Side-chain swaps in an antibody Fv against a DUF4318 protein

The target is a DUF4318 domain-containing protein from Bacillota: MFKKSFIIELDDSLKYPNAETICNLVEKYAVKNNEILKWESKEEIIKFYLSNVLYEVKIHMIRGGYEILCKEV

The starting Fv, with heavy chain (HC) and light chain (LC) each numbered sequentially: VH: QVQLKQSGAELMKPGASVKISCKATGYTITDNNMEWVKQRPGHGLEWIGEIVPYDGYTNYNEKFKGKATLTADTSSNTAYMQLSSLTSEDSAVYYCARLPPPGIDDELGPRLDFWGQGTSVTVSS VL: DIQLTQSPASLSASVGETVTITCRASGNIYGRLAWYQQKQGKSPQLLVYNANRLADGVPSRFSGSGSGTQYSLKINSLQPEDFGNYYCQHSLMLPFTFGGGTKLELK

Folding the sequences together gives this model.
Amino acid sequence: MFKKSFIIELDDSLKYPNAETICNLVEKYAVKNNEILKWESKEEIIKFYLSNVLYEVKIHMIRGGYEILCKEV
Amino acid sequence: QVQLKQSGAELMKPGASVKISCKATGYTITDNNMEWVKQRPGHGLEWIGEIVPYDGYTNYNEKFKGKATLTADTSSNTAYMQLSSLTSEDSAVYYCARLPPPGIDDELGPRLDFWGQGTSVTVSS
Amino acid sequence: DIQLTQSPASLSASVGETVTITCRASGNIYGRLAWYQQKQGKSPQLLVYNANRLADGVPSRFSGSGSGTQYSLKINSLQPEDFGNYYCQHSLMLPFTFGGGTKLELK
């Protein structure tokens, strides 16, 4: 069984995002995908539900800078 | 011709429990989420929680955890809310309301498109 | 949690007038706002969702607008059947919350 994951792109991928930036982008992602959000944690280890699936945020360093990886827990 | 028909008014004693039913006609309850809302005079509307009748998954407003229990019986196309340990604060009208699944069109946002007629619960002092 | 502040709490108007009800969110809700009408003794009924989209069967004299934290419901050419209570509700995240309501009364 594969765990779900997706990437949220940063507006400025050369800068490590703070919690406020991450949470705002998660909210925008939920709206764009027509999903209802439920926050579990908005700081330290950021976690949220989309359509009753729990995700954990990880920040990845890639070739163009940082990206937000959201991974099913 | 979607309809949500709720069970009748209840007069209850403090400490008792009550179970409110919400029978759906015109659609199959496993196709949509069911939301529950409390209305008290002077307190407006409060979201209690939701159930996903397909698998029984529930989400509760923190204020109502331990107070409300949401269930569904797909064979009777009926959702239920049980209120426990009743107090005068629980005297209210309770509604069920349908939350359709998200559409492909980005303009089809979440909405409570059909509501039951309401169930009045009165807890005597 | 997102809190919704609705104003005015009550409003008196005459048939034929245009009225506007506002709803302010404590944070950006990205247009995820619905308006409901509740007539005396009845359940709420959906009027507007996604800030500005009319529900099926709702007269065109109703319109919703707004973005970010500021939203409005406008009723043009008020009709006798429009008197009652109006509520806004956000659906960005759980818990859903409602505005405190606006009672629209005949002057």

All structures and binding outcomes here are computed predictions, and none comes from an assay.

Step 1 combines HC D106S and HC L108E in CDR-H3 with LC F96L in CDR-L3, and it outperforms the start in silico by a wide margin. Both HC positions now only graze target N34, while the smaller LC L96 keeps the phenylalanine's contact with target I36. HC L99 also settles against I36, and LC Y30 gains a hydrogen bond to target E27. A better hydrophobic fit around I36 may be responsible, though no single swap can take the credit. All three carry forward as the working design.

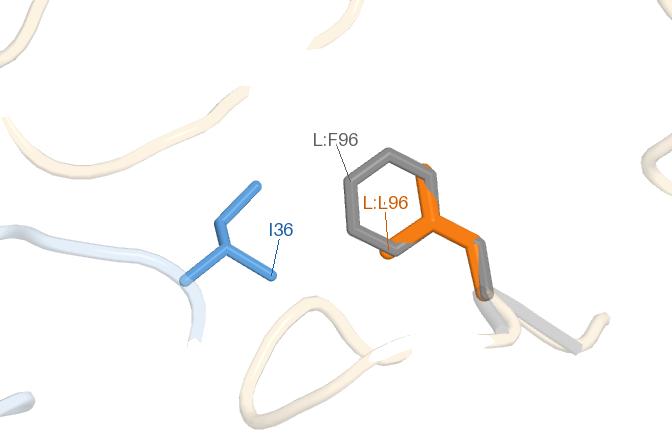
LC F96L beside target I36, with the old side chain gray, the new one orange and target residues blue. Dashes in these pictures mark polar contacts in a single prediction; the text counts only contacts that most of the models share.

Step 2, HC G103A with LC L94I, comes out behind in the prediction. Alanine loses the glycine's backbone hydrogen bond to target N34, and HC D105 loses its own. LC I94 keeps the backbone pairing with target L37 and the contact with K38, but lets go of I36. Branching closer to the backbone may spoil the reach that leucine has.

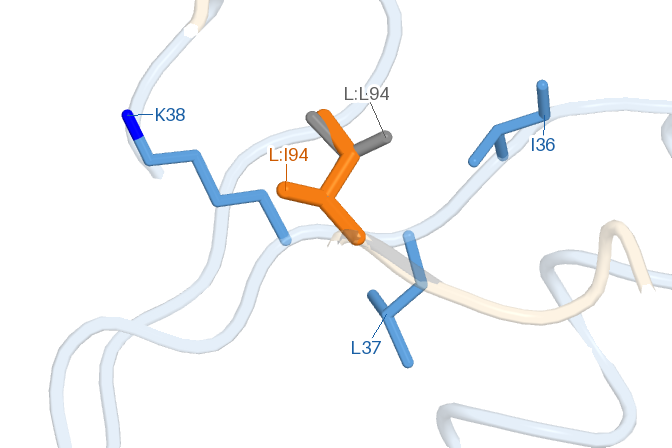
LC L94I with target I36, L37 and K38.

Step 3 pairs HC G103A with LC R32Y in CDR-L1 and is strongly disfavored by the calculation. No reliable binding pose emerges, so the new contacts are unknown. In the working design, LC R32 lies against target V31 and hydrogen bonds to its backbone and to N34. A rigid tyrosine probably cannot copy that long, flexible donor, although the alanine may contribute too.

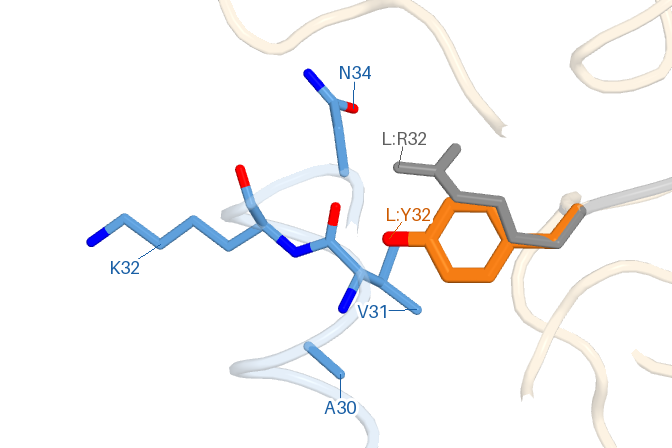
LC R32Y, overlaid on the earlier pose, with target A30, V31, K32 and N34.

In step 4, HC L99V plus HC D105A is expected to give a weaker binder. HC A105 still bonds to target N34 through its backbone, which needs no particular side chain. The shorter HC V99 no longer reaches target I36, making lost hydrophobic contact the likelier cause.

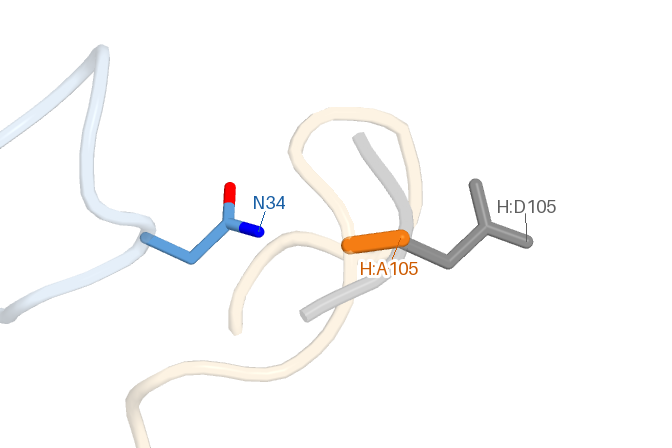
HC D105A next to target N34.

Step 5 tries HC P102I and LC S91L, which together are predicted to destabilize the complex severely. Isoleucine keeps the proline's contact with target N34 but loses E35, and LC L91 only skims I36, as serine does. The backbone bond to N34 from HC D105 gives way to bonds from HC I104 and HC S106, and LC Y30 loses its bond to target E27. Removing proline's constraint may let the loop shift.

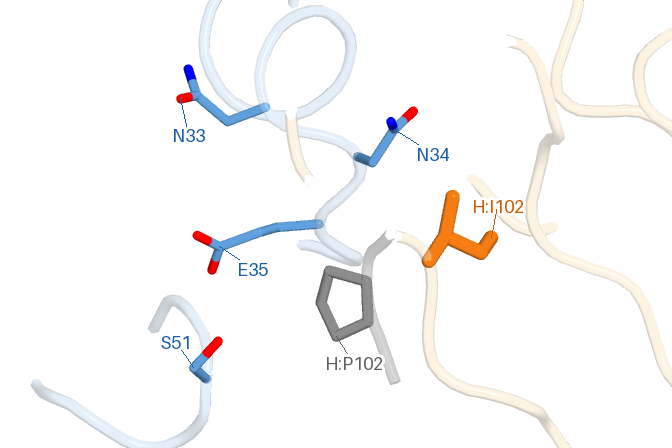
HC P102I among target N33, N34, E35 and S51.

Step 6, HC P110I with LC L92F, underperforms badly in silico. Both residues touch more of the target: HC I110 adds N34 to I36, and LC F92 adds the helix residues E27 and V31 while staying paired with L37. However, HC L99 leaves target I36, HC G103 loses its bond to N34, and LC Y30 slips off K28. The extra bulk seems to displace useful neighbors.

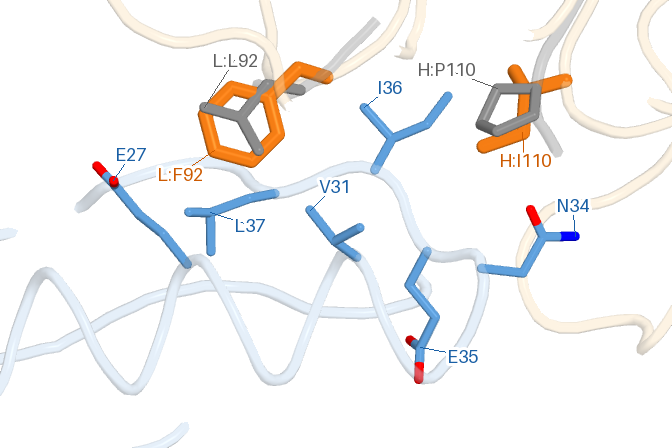
LC L92F and HC P110I with target E27, V31 and N34 through L37.

Step 7 brings in HC D105N, HC P110Q and LC L94E, and falls far behind in the prediction. HC Q110 stays on target I36 and gains a bond to the N34 backbone, but HC N105 and HC G103 lose their bonds to that residue. LC E94 keeps L37 and K38, yet forms no salt bridge with the lysine, and both it and HC L99 lose I36. Polar side chains look ill suited to this greasy patch.

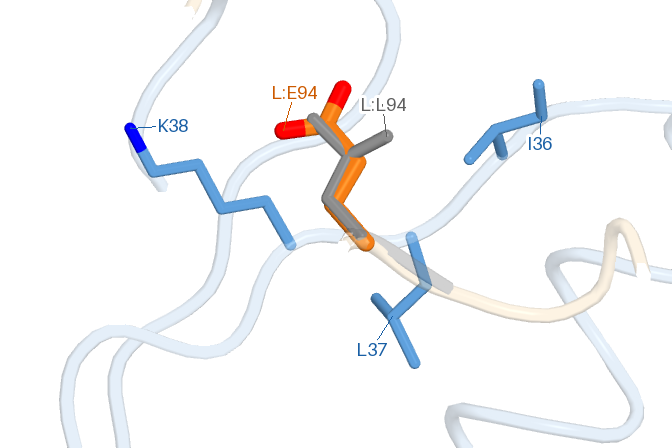
LC L94E with target I36, L37 and K38.

For step 8, HC N59R in CDR-H2 joins HC P102R, and the calculation disfavors the pair. HC R102 gains a salt bridge to target E35 and a bond to the N33 backbone. Meanwhile, HC R59 gives up the asparagine's hydrogen bonds to target K38 and N52, HC K65 ends up near the like-charged K38, and HC L99 loses I36. The salt bridge apparently cannot cover those costs.

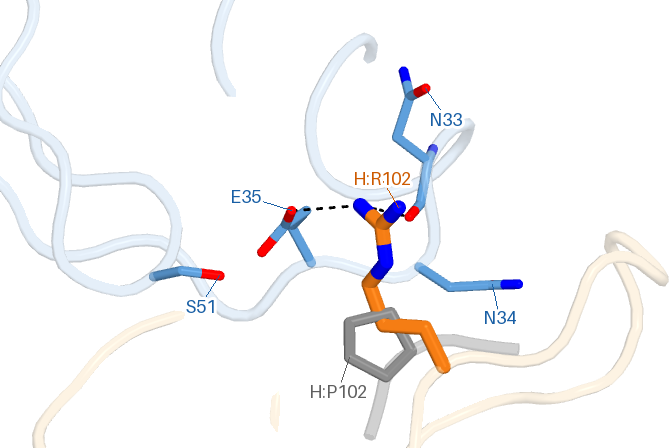
HC P102R among target N33, N34, E35 and S51.

Step 9 changes CDR-L3 with LC S91I, LC L92S and LC L96Y, and the result is expected to bind much more weakly. The model finds no trustworthy pose. These positions normally border target I36 and pair with the L37 backbone, so crowding is plausible, but there are no new contacts to confirm it.

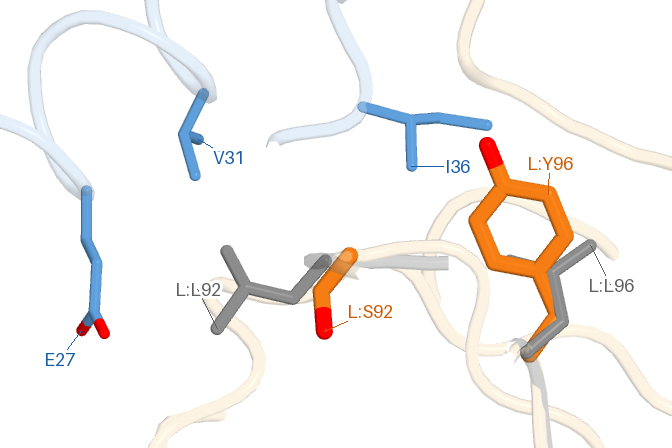
LC L92S and LC L96Y, overlaid on the earlier pose, with target E27, V31 and I36.

Step 10, made of LC Y30R, LC S91N and LC L94I, underperforms in silico. On the target helix, arginine forms a salt bridge with E27 and a hydrogen bond with N24, but it trades the tyrosine's packing against K28 for likely charge repulsion. LC N91 hardly engages target I36, and LC I94 again loses it.

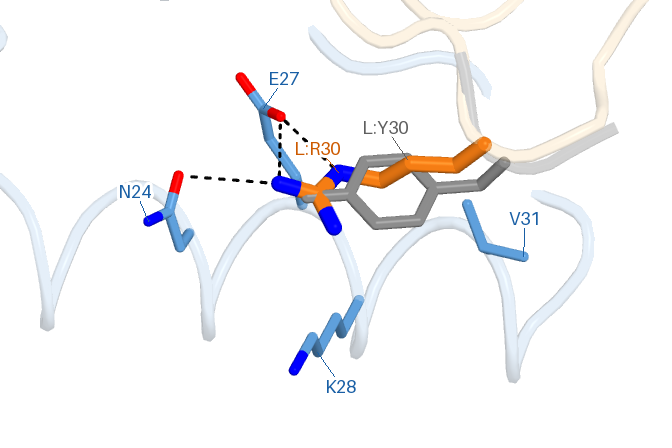
LC Y30R facing target N24, E27, K28 and V31.

Step 11 makes HC P101K and HC I104P, and is predicted to stabilize the complex. Neither original residue has a lasting target contact; the lysine has none either, and the new proline merely brushes target N33 and E35. The changes show up next door. HC G103 now bonds backbone to backbone with target N34, HC S106 replaces HC D105 as a backbone partner for it, and HC P102 moves onto I36. Relocating the proline probably gives CDR-H3 a better-fitting shape. Both swaps join the working design.

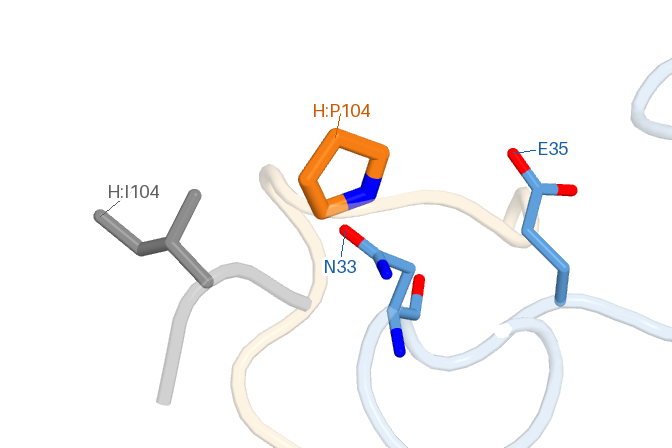
HC I104P near target N33 and E35, with the old binder overlaid on the new pose.

Step 12, HC P102G with HC P104D, is disfavored by the calculation against this updated design. Glycine loses the contact with target I36, aspartate finds no steady partner, and the bonds from HC G103 and HC S106 to target N34 disappear. This fits the idea that the prolines hold the loop's backbone in position.

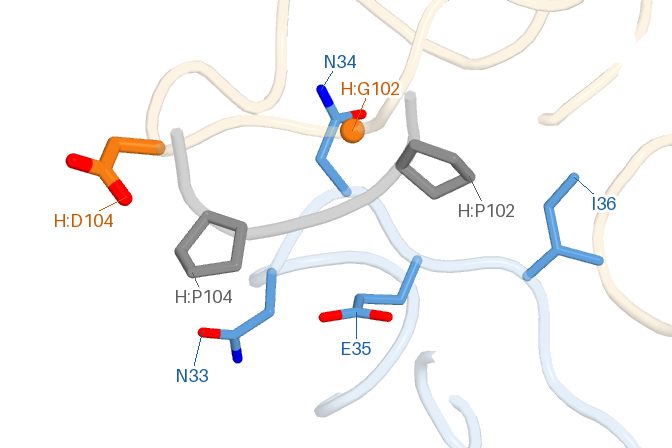
HC P102G and HC P104D with target N33 through I36.

In step 13, HC Y57V, HC G103A and LC Y30R give a weaker predicted binder. Valine still rests on target N52, as the tyrosine does. HC A103 bonds to target N34, but no longer backbone to backbone. LC R30 again gains the E27 salt bridge at the price of sitting near K28, suggesting that this mixed-charge helix face prefers a neutral ring.

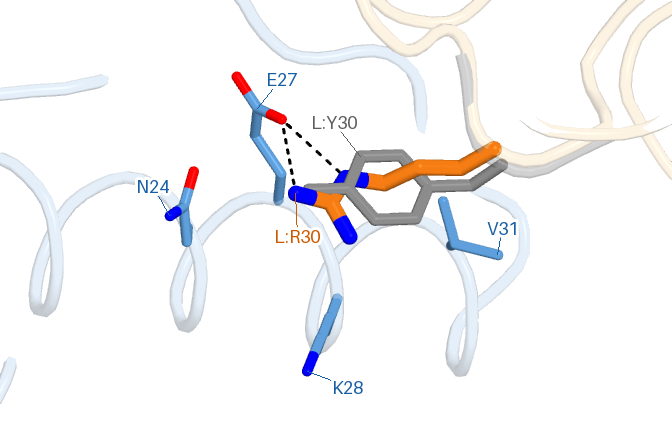
LC Y30R against target N24, E27, K28 and V31.

Step 14 combines HC N59L, HC L99I and LC L94F, and comes out behind in the prediction. HC L59 touches target K38 but has no side-chain group for hydrogen bonding to it or N52. HC I99 nearly loses target I36, while LC F94 keeps I36 and L37 but drops K38. The bonds from HC G103 and HC S106 to target N34 also go, with HC D105 stepping in. Hydrophobicity alone seems no substitute for the right shape.

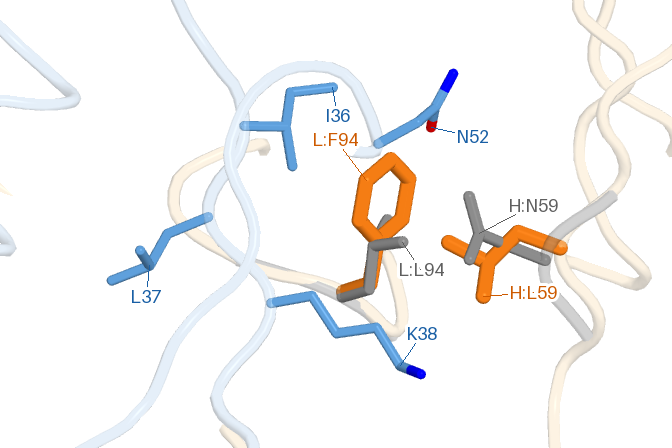
LC L94F and HC N59L with target I36, L37, K38 and N52.

Step 15, HC V52T with HC S106L, is predicted to destabilize the complex. The threonine hydroxyl turns a glancing contact with target N52 into a hydrogen bond, and HC L106 keeps its backbone bond to N34, joined by HC E108. But HC G103 loses its pairing with target N34 and LC Y30 its bond to E27, which may outweigh the gains.

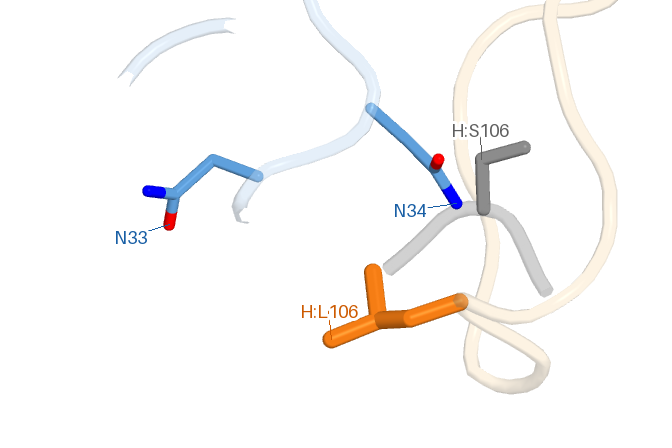
HC S106L beside target N33 and N34, with the old binder overlaid on the new pose.

The best design overall is the one from step 11, carrying HC P101K, HC I104P, HC D106S, HC L108E and LC F96L. It has a confidently modelled interface and is predicted to bind far better than the start: VH: QVQLKQSGAELMKPGASVKISCKATGYTITDNNMEWVKQRPGHGLEWIGEIVPYDGYTNYNEKFKGKATLTADTSSNTAYMQLSSLTSEDSAVYYCARLPKPGPDSEEGPRLDFWGQGTSVTVSS VL: DIQLTQSPASLSASVGETVTITCRASGNIYGRLAWYQQKQGKSPQLLVYNANRLADGVPSRFSGSGSGTQYSLKINSLQPEDFGNYYCQHSLMLPLTFGGGTKLELK

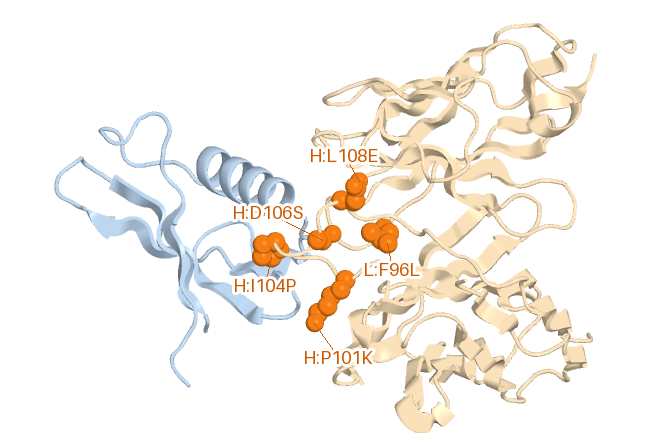
The whole final complex, with the target pale blue, the binder pale orange and side chains changed from the start as orange spheres.

Because swaps always come in groups, preferences at single positions are inferences. The predictions favor a snug hydrophobic collar around target I36, made of leucines at HC 99, LC 94 and LC 96 and prolines at HC 102 and HC 110. They favor backbone bonds to target L37 from LC L92 and LC L94, with LC M93 lying on target L37 and W39. Target N34 is best met by the backbones of HC G103 and HC S106, apparently positioned by HC P104.

At the edges, the calculation prefers aromatic LC Y30 on the target helix, the long donor LC R32 at target V31 and N34, and neutral, polar HC N59 at target K38 and N52, with HC Y57 alongside. It disfavors designs that shorten, rebranch or polarize the I36 collar, enlarge LC S91 or HC G103, or put positive charge near target K28 or K38. A new salt bridge or hydrogen bond is not predicted to pay off when these existing contacts are lost along the way.